# Reading a nanobody's CDR3 against an SH3b domain

The target is an SH3b domain-containing protein from Rotaria, a genus of microscopic animals called rotifers; the chain used here may be only one domain of it.

Target sequence: MATYAKAGTVYCSGGANVRSCSSTSCSIVSYVVAGNSYPSDCYVIGSSVTIGGSTKATWYRLNLKAGGKGYVSAHYCSGNVGKC

The site combines strand residues A16, N17, R19, Y31, V49 and I51 with loop residues G15, T24, I28, H75 and Y76. It therefore offers greasy and aromatic surface (I28, Y31, I51, Y76) beside polar N17 and positively charged R19.

The binder is a nanobody, a single-domain antibody, numbered sequentially along its chain rather than by an antibody scheme.

Starting binder sequence: DVQLVESGGGLVNPGGSLRLSCAASGRTFSKATMGWFRQAPGKEREFVVAITSKGKTTDAVSLEGRFTISRDNAKNTVYLQINSLRPEDTAVYYCASALYDFFENVKLSHEYAYWGQGTLVTVSS

Computed backbone of the complex, before any changes:
């Protein structure tokens, strides 16, 4: 039986880099624009990102327009998607 | 292919001034934040100054306003004016470009997608 994470849409209140994996050390492959929404299939717990004293380790996995997956920190985007 | 090429480095006397240039090709950077970083021998790369697409600048407080960034979008070029040069300013200076415009994280090197090869500035002691 195949198990699927809950897919959905994430909304990005700020611009941010989209990376090849769930860490700030991963390659930058794209970016999100503030005020836009993006399709996401799941989230992972990745490297911690601290901005303004707030630390988050959640990274949303986005379905890239060109194909493949990218990761964006939950500091910039939010959505109701399941864990990968 | 995206390239950033710094120029203008060299040997200068203390108290002197120097203007570095960063020519970008393969992509127009008029809508992206641009920054300058430097790395002295044996030290980690450090933030110097950045400029947003709208011309808002941020500089490292420790540099006391001696470093000024500007951009010429028609030439797809960014400049770094360095005044009152000191021996501790000796470093390789790097130009960097983001993919997008941002302000809050301009000091974080991992937020910049493209990097030049660097230009060496040596201030005699």
């Amino acid at each position: 039986m195949a198990t699927y994470a809950k897919a959905g849409t994430v909304y990005c209140s700020g611009g941010a880099n989209v990376r090849s994996c769930s860490s700030t050390s991963c390659s930058i492959v794209s970016y999100v624009v503030a005020g836009n929404s993006y399709p996401s299939d799941c989230y992972v717990i990745g490297s911690s990102v601290t901005i303004g004293g707030s630390t988050k380790a959640t990274w949303y996995r986005l379905n890239l327009k060109a194909g493949g997956k990218g990761y964006v920190s939950a500091h910039y985007c939010s959505g109701n998607v399941g864990k990968c | 292919d995206v390239q950033l090429v710094e120029s203008g480095g060299g040997l200068v006397n203390p108290g002197g001034s120097l203007r570095l240039s960063c020519a970008a090709s393969g992509r127009t950077f008029s809508k992206a934040t641009m920054g300058w970083f430097r790395q002295a021998p044996g030290k980690e790369r450090e933030f110097v100054v950045a400029i947003t697409s709208k011309g808002k600048t941020t500089d490292a407080v420790s540099l006391e306003g001696r470093f000024t960034i500007s951009r010429d979008n028609a030439k797809n070029t960014v400049y770094l004016q360095i005044n009152s040069l000191r021996p501790e300013d000796t470093a390789v200076y790097y130009c960097a470009s983001a993919l997008y415009d941002f302000f809050e994280n301009v000091k974080l090197s991992h937020e910049y997608a493209y990097w030049g090869q660097g230009t060496l500035v040596t201030v005699s002691s």

Its listed contacts all come from CDR3, the third variable loop. Each design below changes the template, meaning the best design so far. All structures and outcomes here are computed by a model and plausible, but none has been tested by experiment. Try guessing each outcome once the substitution is introduced.

## L99→T

In the starting binder, L99 sits early in CDR3 and rests against target residues I28, S30 and Y31. This design replaces it with threonine, which is smaller and more polar.

The substitution is predicted to be strongly damaging, so the template is unchanged. The model gives no reliable placement for T99. A likely reason is that threonine offers less greasy surface to I28 and Y31.

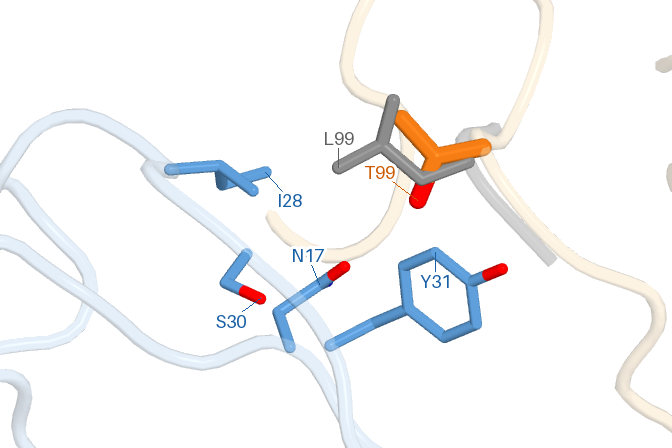
Close-up of L99→T, with the old side chain in gray, the new one in orange and target residues N17, I28, S30 and Y31 in blue. Here and below, any dashes link polar atoms that lie close in one sampled model; only those that persist from model to model count as bonds in the text.

## E111→R

Binder E111, late in CDR3, hydrogen-bonds to target N17 through both its backbone and its side chain, and forms a salt bridge with target R19. Arginine reverses its charge.

The design is predicted to bind worse than the template, which stays in place. R111 keeps the backbone hydrogen bond to N17, and its side chain reaches the backbone of G15 and lies against Y76. Those new contacts probably don't make up for exchanging an attraction to R19 for a repulsion.

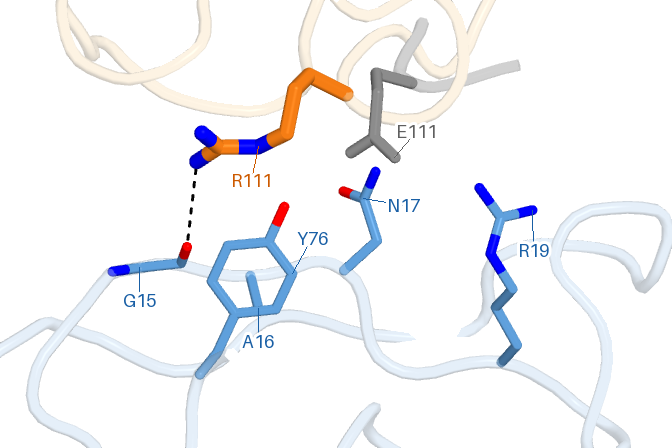
Close-up of E111→R with target residues G15, A16, N17, R19 and Y76.

## E111→W

The same glutamate, with the same contacts to N17 and R19, now becomes tryptophan: large, aromatic and uncharged.

By the score this design is far inferior, and the template stands. W111 has no dependable modelled position, so its contacts can't be read. The loss of the negative charge facing R19 is a reasonable suspect.

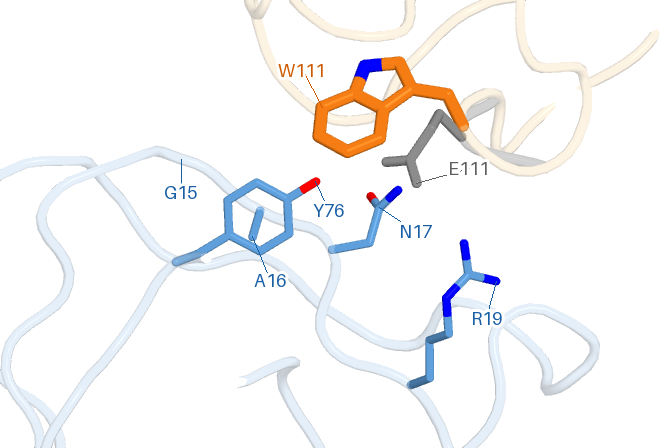
Close-up of E111→W, the variant laid onto the earlier design's pose, with target residues G15, A16, N17, R19 and Y76.

## L99→D

Back at binder L99, which covers target I28, S30 and Y31, the replacement is aspartate, short and negatively charged.

This design is predicted to bind much more weakly, and the template is kept. The model doesn't settle on a position for D99. Placing a charge against greasy I28 is probably unfavorable.

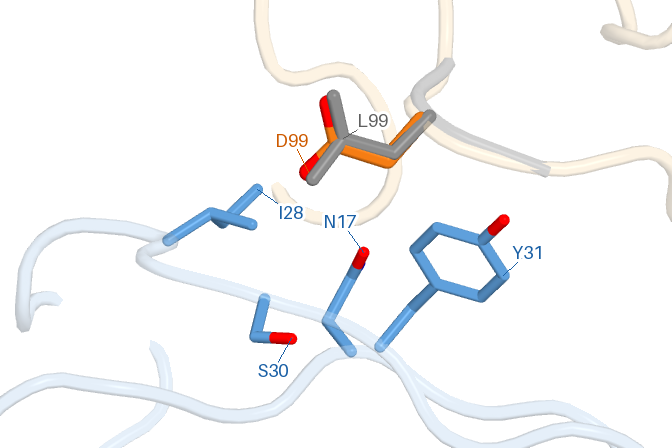
Close-up of L99→D, the variant laid onto the earlier design's pose, with target residues N17, I28, S30 and Y31.

## A113→F

Binder A113, near the end of CDR3, makes a small contact with target I28. Phenylalanine adds a bulky aromatic ring.

The substitution is predicted to be damaging, and the template does not change. F113 can't be placed with confidence. Although a ring could in principle suit I28, there may be too little room for one here.

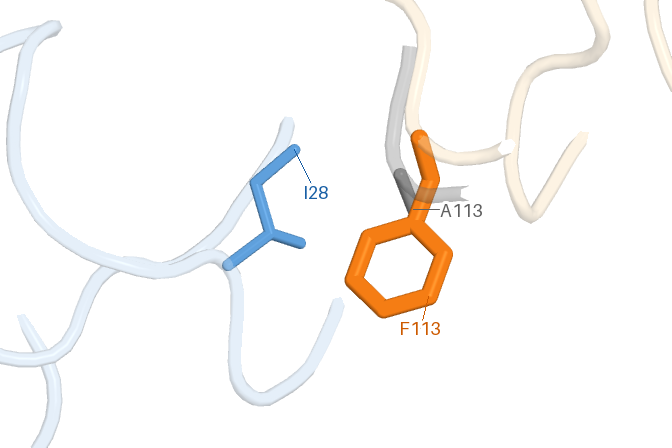
Close-up of A113→F with target residue I28.

## Y100→D with H110→R

Two binder residues change together. Y100 lies across target G15, A16, N17 and Y31, while H110 hydrogen-bonds to R19 through both backbone and side chain and touches T24. Aspartate removes the ring at 100, and arginine brings a firm positive charge to 110.

The pair is far inferior by the score, leaving the template as it was. Neither new residue has a trustworthy pose. Losing the aromatic surface at 100 and setting R110 near the target's own R19 could both hurt, but the design can't separate them.

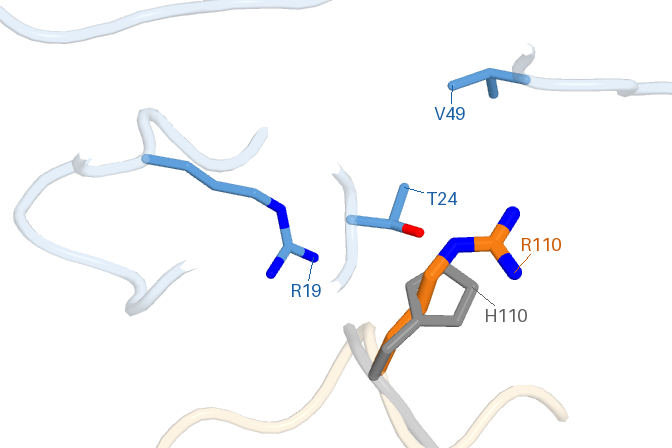
Close-up of H110→R, the variant laid onto the earlier design's pose, with target residues R19, T24 and V49.

## N105→G

Binder N105, in the middle of CDR3, hydrogen-bonds to target Y76. Glycine has no side chain to do this.

The design is predicted to bind worse, and the template remains. G105 is not confidently placed, but the missing side-chain hydrogen bond is a simple candidate explanation.

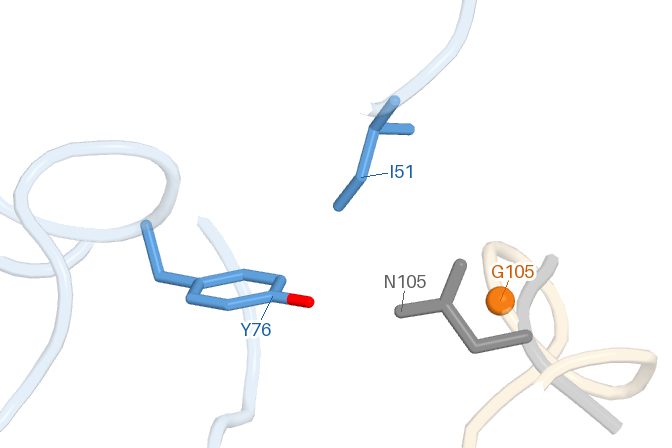
Close-up of N105→G with target residues I51 and Y76.

## N105→R

The same asparagine, with its hydrogen bond to target Y76, now becomes arginine, which is longer and positively charged.

The substitution is predicted to be highly advantageous, and this design becomes the new template. R105 keeps a hydrogen bond to Y76, lies against its ring, and adds a side-chain hydrogen bond to the backbone of G15. Binder Y100 also gains a side-chain hydrogen bond to the G15 backbone. The extra length of arginine likely allows the wider reach.

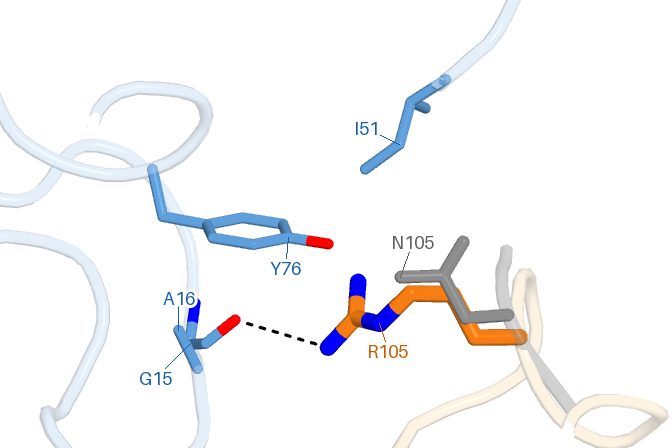
Close-up of N105→R with target residues G15, A16, I51 and Y76.

## E111→L

On the R105 template, binder E111 still holds target N17 through backbone and side chain and pairs with R19. Leucine is similar in bulk but greasy and uncharged.

This design is predicted to bind far worse, so the R105 template is retained. L111 lacks a reliable pose. As with the other replacements at 111 so far, the salt bridge to R19 is given up, which may be the main cost.

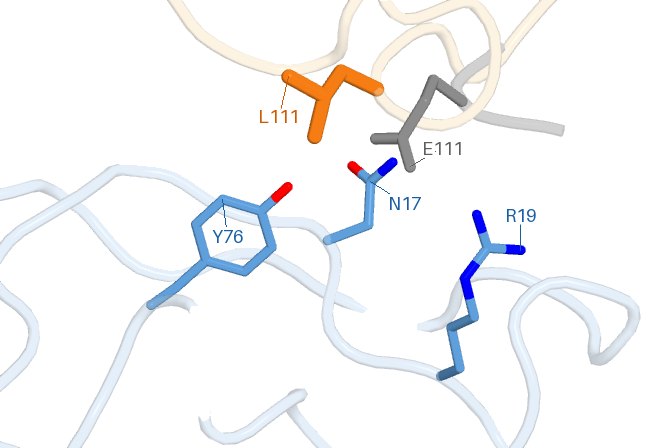
Close-up of E111→L with target residues N17, R19 and Y76.

## H110→Y with Y112→G

Binder H110 makes a backbone hydrogen bond to target R19 and touches T24, while Y112 only grazes I28. They become tyrosine and glycine.

Together they are predicted to be severely damaging, and the template holds. Neither new residue is placed with confidence. Glycine is flexible and might loosen the loop, but the contacts do not show which substitution matters more.

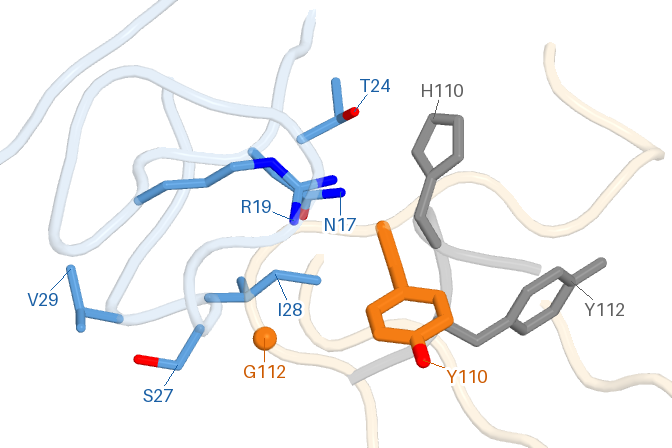
Close-up of H110→Y and Y112→G, the variant laid onto the earlier design's pose, with target residues N17, R19, T24, S27, I28 and V29.

## L99→E with Y100→V

Binder L99 rests on target I28, S30 and Y31. Its neighbor Y100 covers G15, A16 and Y31 and hydrogen-bonds to the backbone of G15. The first becomes a charged glutamate, the second a small, greasy valine.

By the score the design is far inferior to the template, which is carried on. Both new side chains lack a dependable position. A charge at 99 and a lost ring at 100 are each plausible causes, and they remain entangled.

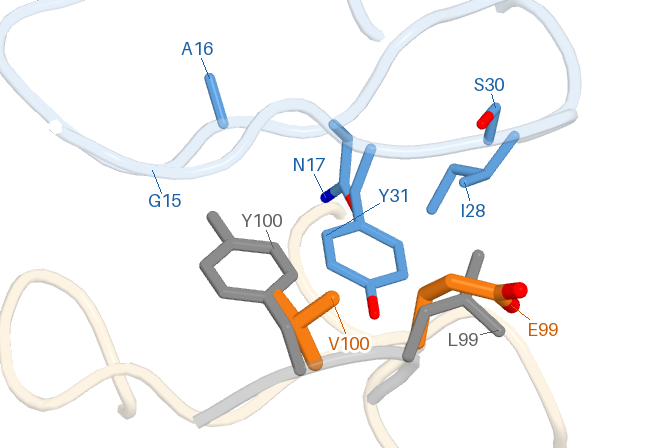
Close-up of L99→E and Y100→V, the variant laid onto the earlier design's pose, with target residues G15, A16, N17, I28, S30 and Y31.

## Y100→F with L108→V

Binder Y100 has the same contacts as in the previous design. Phenylalanine keeps its ring but drops the hydroxyl. L108, which has no steady target contact, becomes the slightly smaller valine.

The design is predicted to bind better, and it becomes the template. F100 lies against G15, A16, N17 and Y31 but loses the hydrogen bond to G15. V108 still has no steady contact. Elsewhere, R105 loses its hydrogen bond to Y76 and E111 its salt bridge with R19. With polar contacts lost, the contact list does not explain the gain, nor can it be assigned to either substitution.

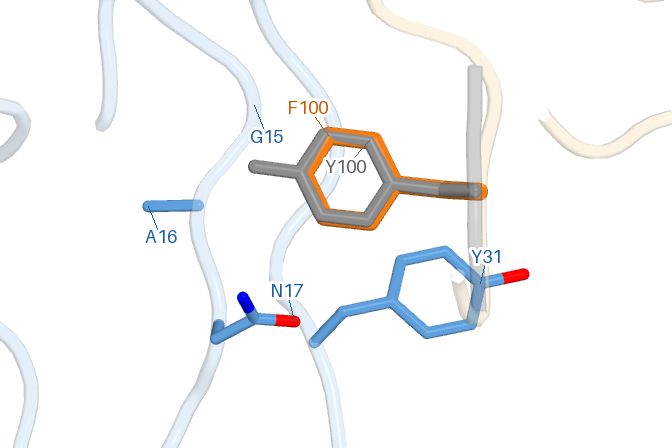
Close-up of Y100→F with target residues G15, A16, N17 and Y31.

## R105→V

In the new template, binder R105 hydrogen-bonds to the backbone of target G15 and lies against Y76. Valine is short and uncharged.

The substitution is predicted to be very damaging, and the template stays. V105 makes no steady contact with the target. E111 regains its salt bridge with R19, while H110 loses a side-chain hydrogen bond to the same residue. Valine is probably too short to replace what arginine reaches.

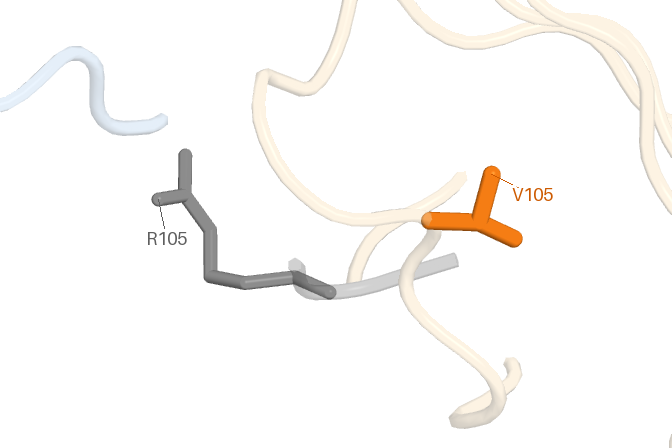
Close-up of R105→V, the old binder laid onto the new pose, with no target residue close enough to be drawn.

## E111→L on the F100 and V108 template

Leucine returns to position 111 in a changed setting. Here binder E111 hydrogen-bonds to target N17 through backbone and side chain, but has no salt bridge with R19.

This time the design is predicted to bind more tightly than its template, and it takes over that role. L111 nestles against A16 and Y76. V108 and H110 now touch I51, and the H110 backbone hydrogen-bonds to N17. In exchange, L99 leaves I28 and S30, and F100 leaves N17. Leucine probably costs less here because there is no salt bridge left to break.

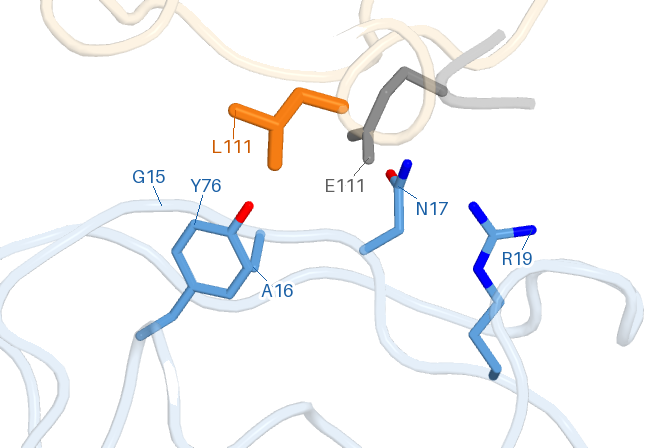
Close-up of E111→L with target residues G15, A16, N17, R19 and Y76.

## Y112→V

Binder Y112 brushes lightly past target N17 and I28. Valine removes its aromatic ring.

The design is predicted to bind far more weakly, and the template is kept. V112 has no reliable pose. Such slight contacts do not account for so large a loss; the ring may instead help to support the loop.

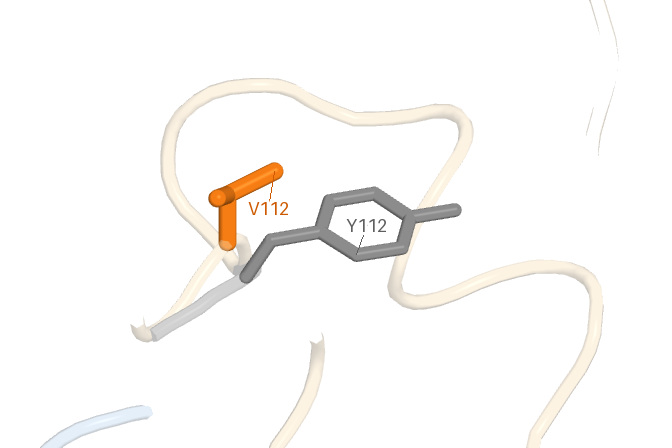
Close-up of Y112→V, with no target residue close enough to be drawn.

## R105→V with Y112→P

Binder R105 lies against target Y76, and Y112 again only skims N17 and I28. They become valine and proline, the latter a rigid residue.

The pair is far inferior by the score, and the template is unchanged. Neither replacement is confidently placed. Losing arginine's reach toward Y76 is one likely cost, but proline's share can't be separated.

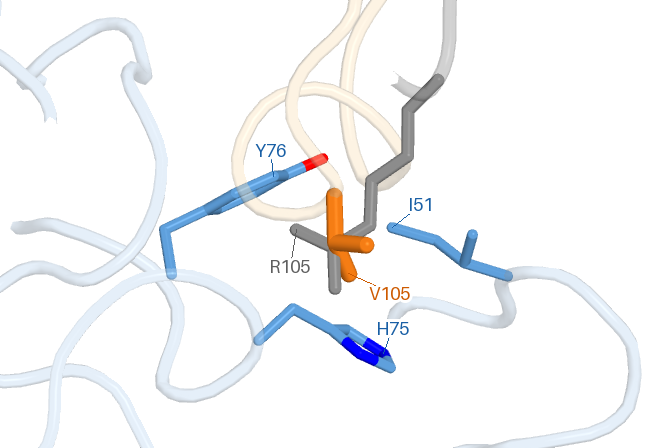
Close-up of R105→V, the variant laid onto the earlier design's pose, with target residues I51, H75 and Y76.

## The best design

The overall best is the design that adds E111→L to N105→R, Y100→F and L108→V. It is predicted to bind far better than the starting binder, with a confidently modelled interface.

Best binder sequence: DVQLVESGGGLVNPGGSLRLSCAASGRTFSKATMGWFRQAPGKEREFVVAITSKGKTTDAVSLEGRFTISRDNAKNTVYLQINSLRPEDTAVYYCASALFDFFERVKVSHLYAYWGQGTLVTVSS

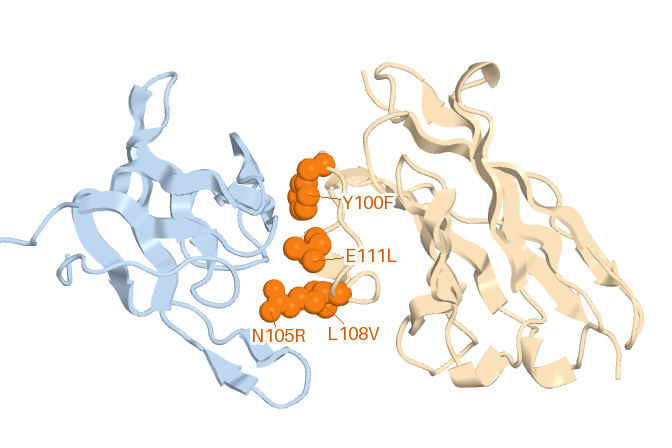
The whole final complex, with the target in pale blue, the binder in pale orange and the side chains that differ from the start as orange spheres.

## What this target wants from a binder

The predictions favor a CDR3 that lays greasy and aromatic side chains over the site, with one long, positive residue reaching Y76.

At position 99 they favor leucine, which meets Y31 in the best design; threonine and aspartate each fare far worse alone. At 100 they favor an aromatic ring over G15, A16 and Y31, although every substitution there came with another. At 105 arginine is preferred: glycine and valine are both predicted to be damaging, each tested alone.

Position 111 depends on its surroundings. Glutamate is favored while it pairs with R19, and leucine, against A16 and Y76, once that pairing is absent. Arginine and tryptophan were inferior, but were tried only in the starting binder.

H110 is best kept, since it contacts N17, R19, T24, I51 and Y76 in the best design, though its replacements were never tested alone. Y112 also appears worth keeping, despite its faint contacts, and A113 is better small than replaced by phenylalanine. V108 touches I51 in the best design, but its own contribution is unresolved.

The broadest caution is to avoid charge at 99, short side chains at 105, and any assumption that a substitution rejected in one template will be rejected in the next.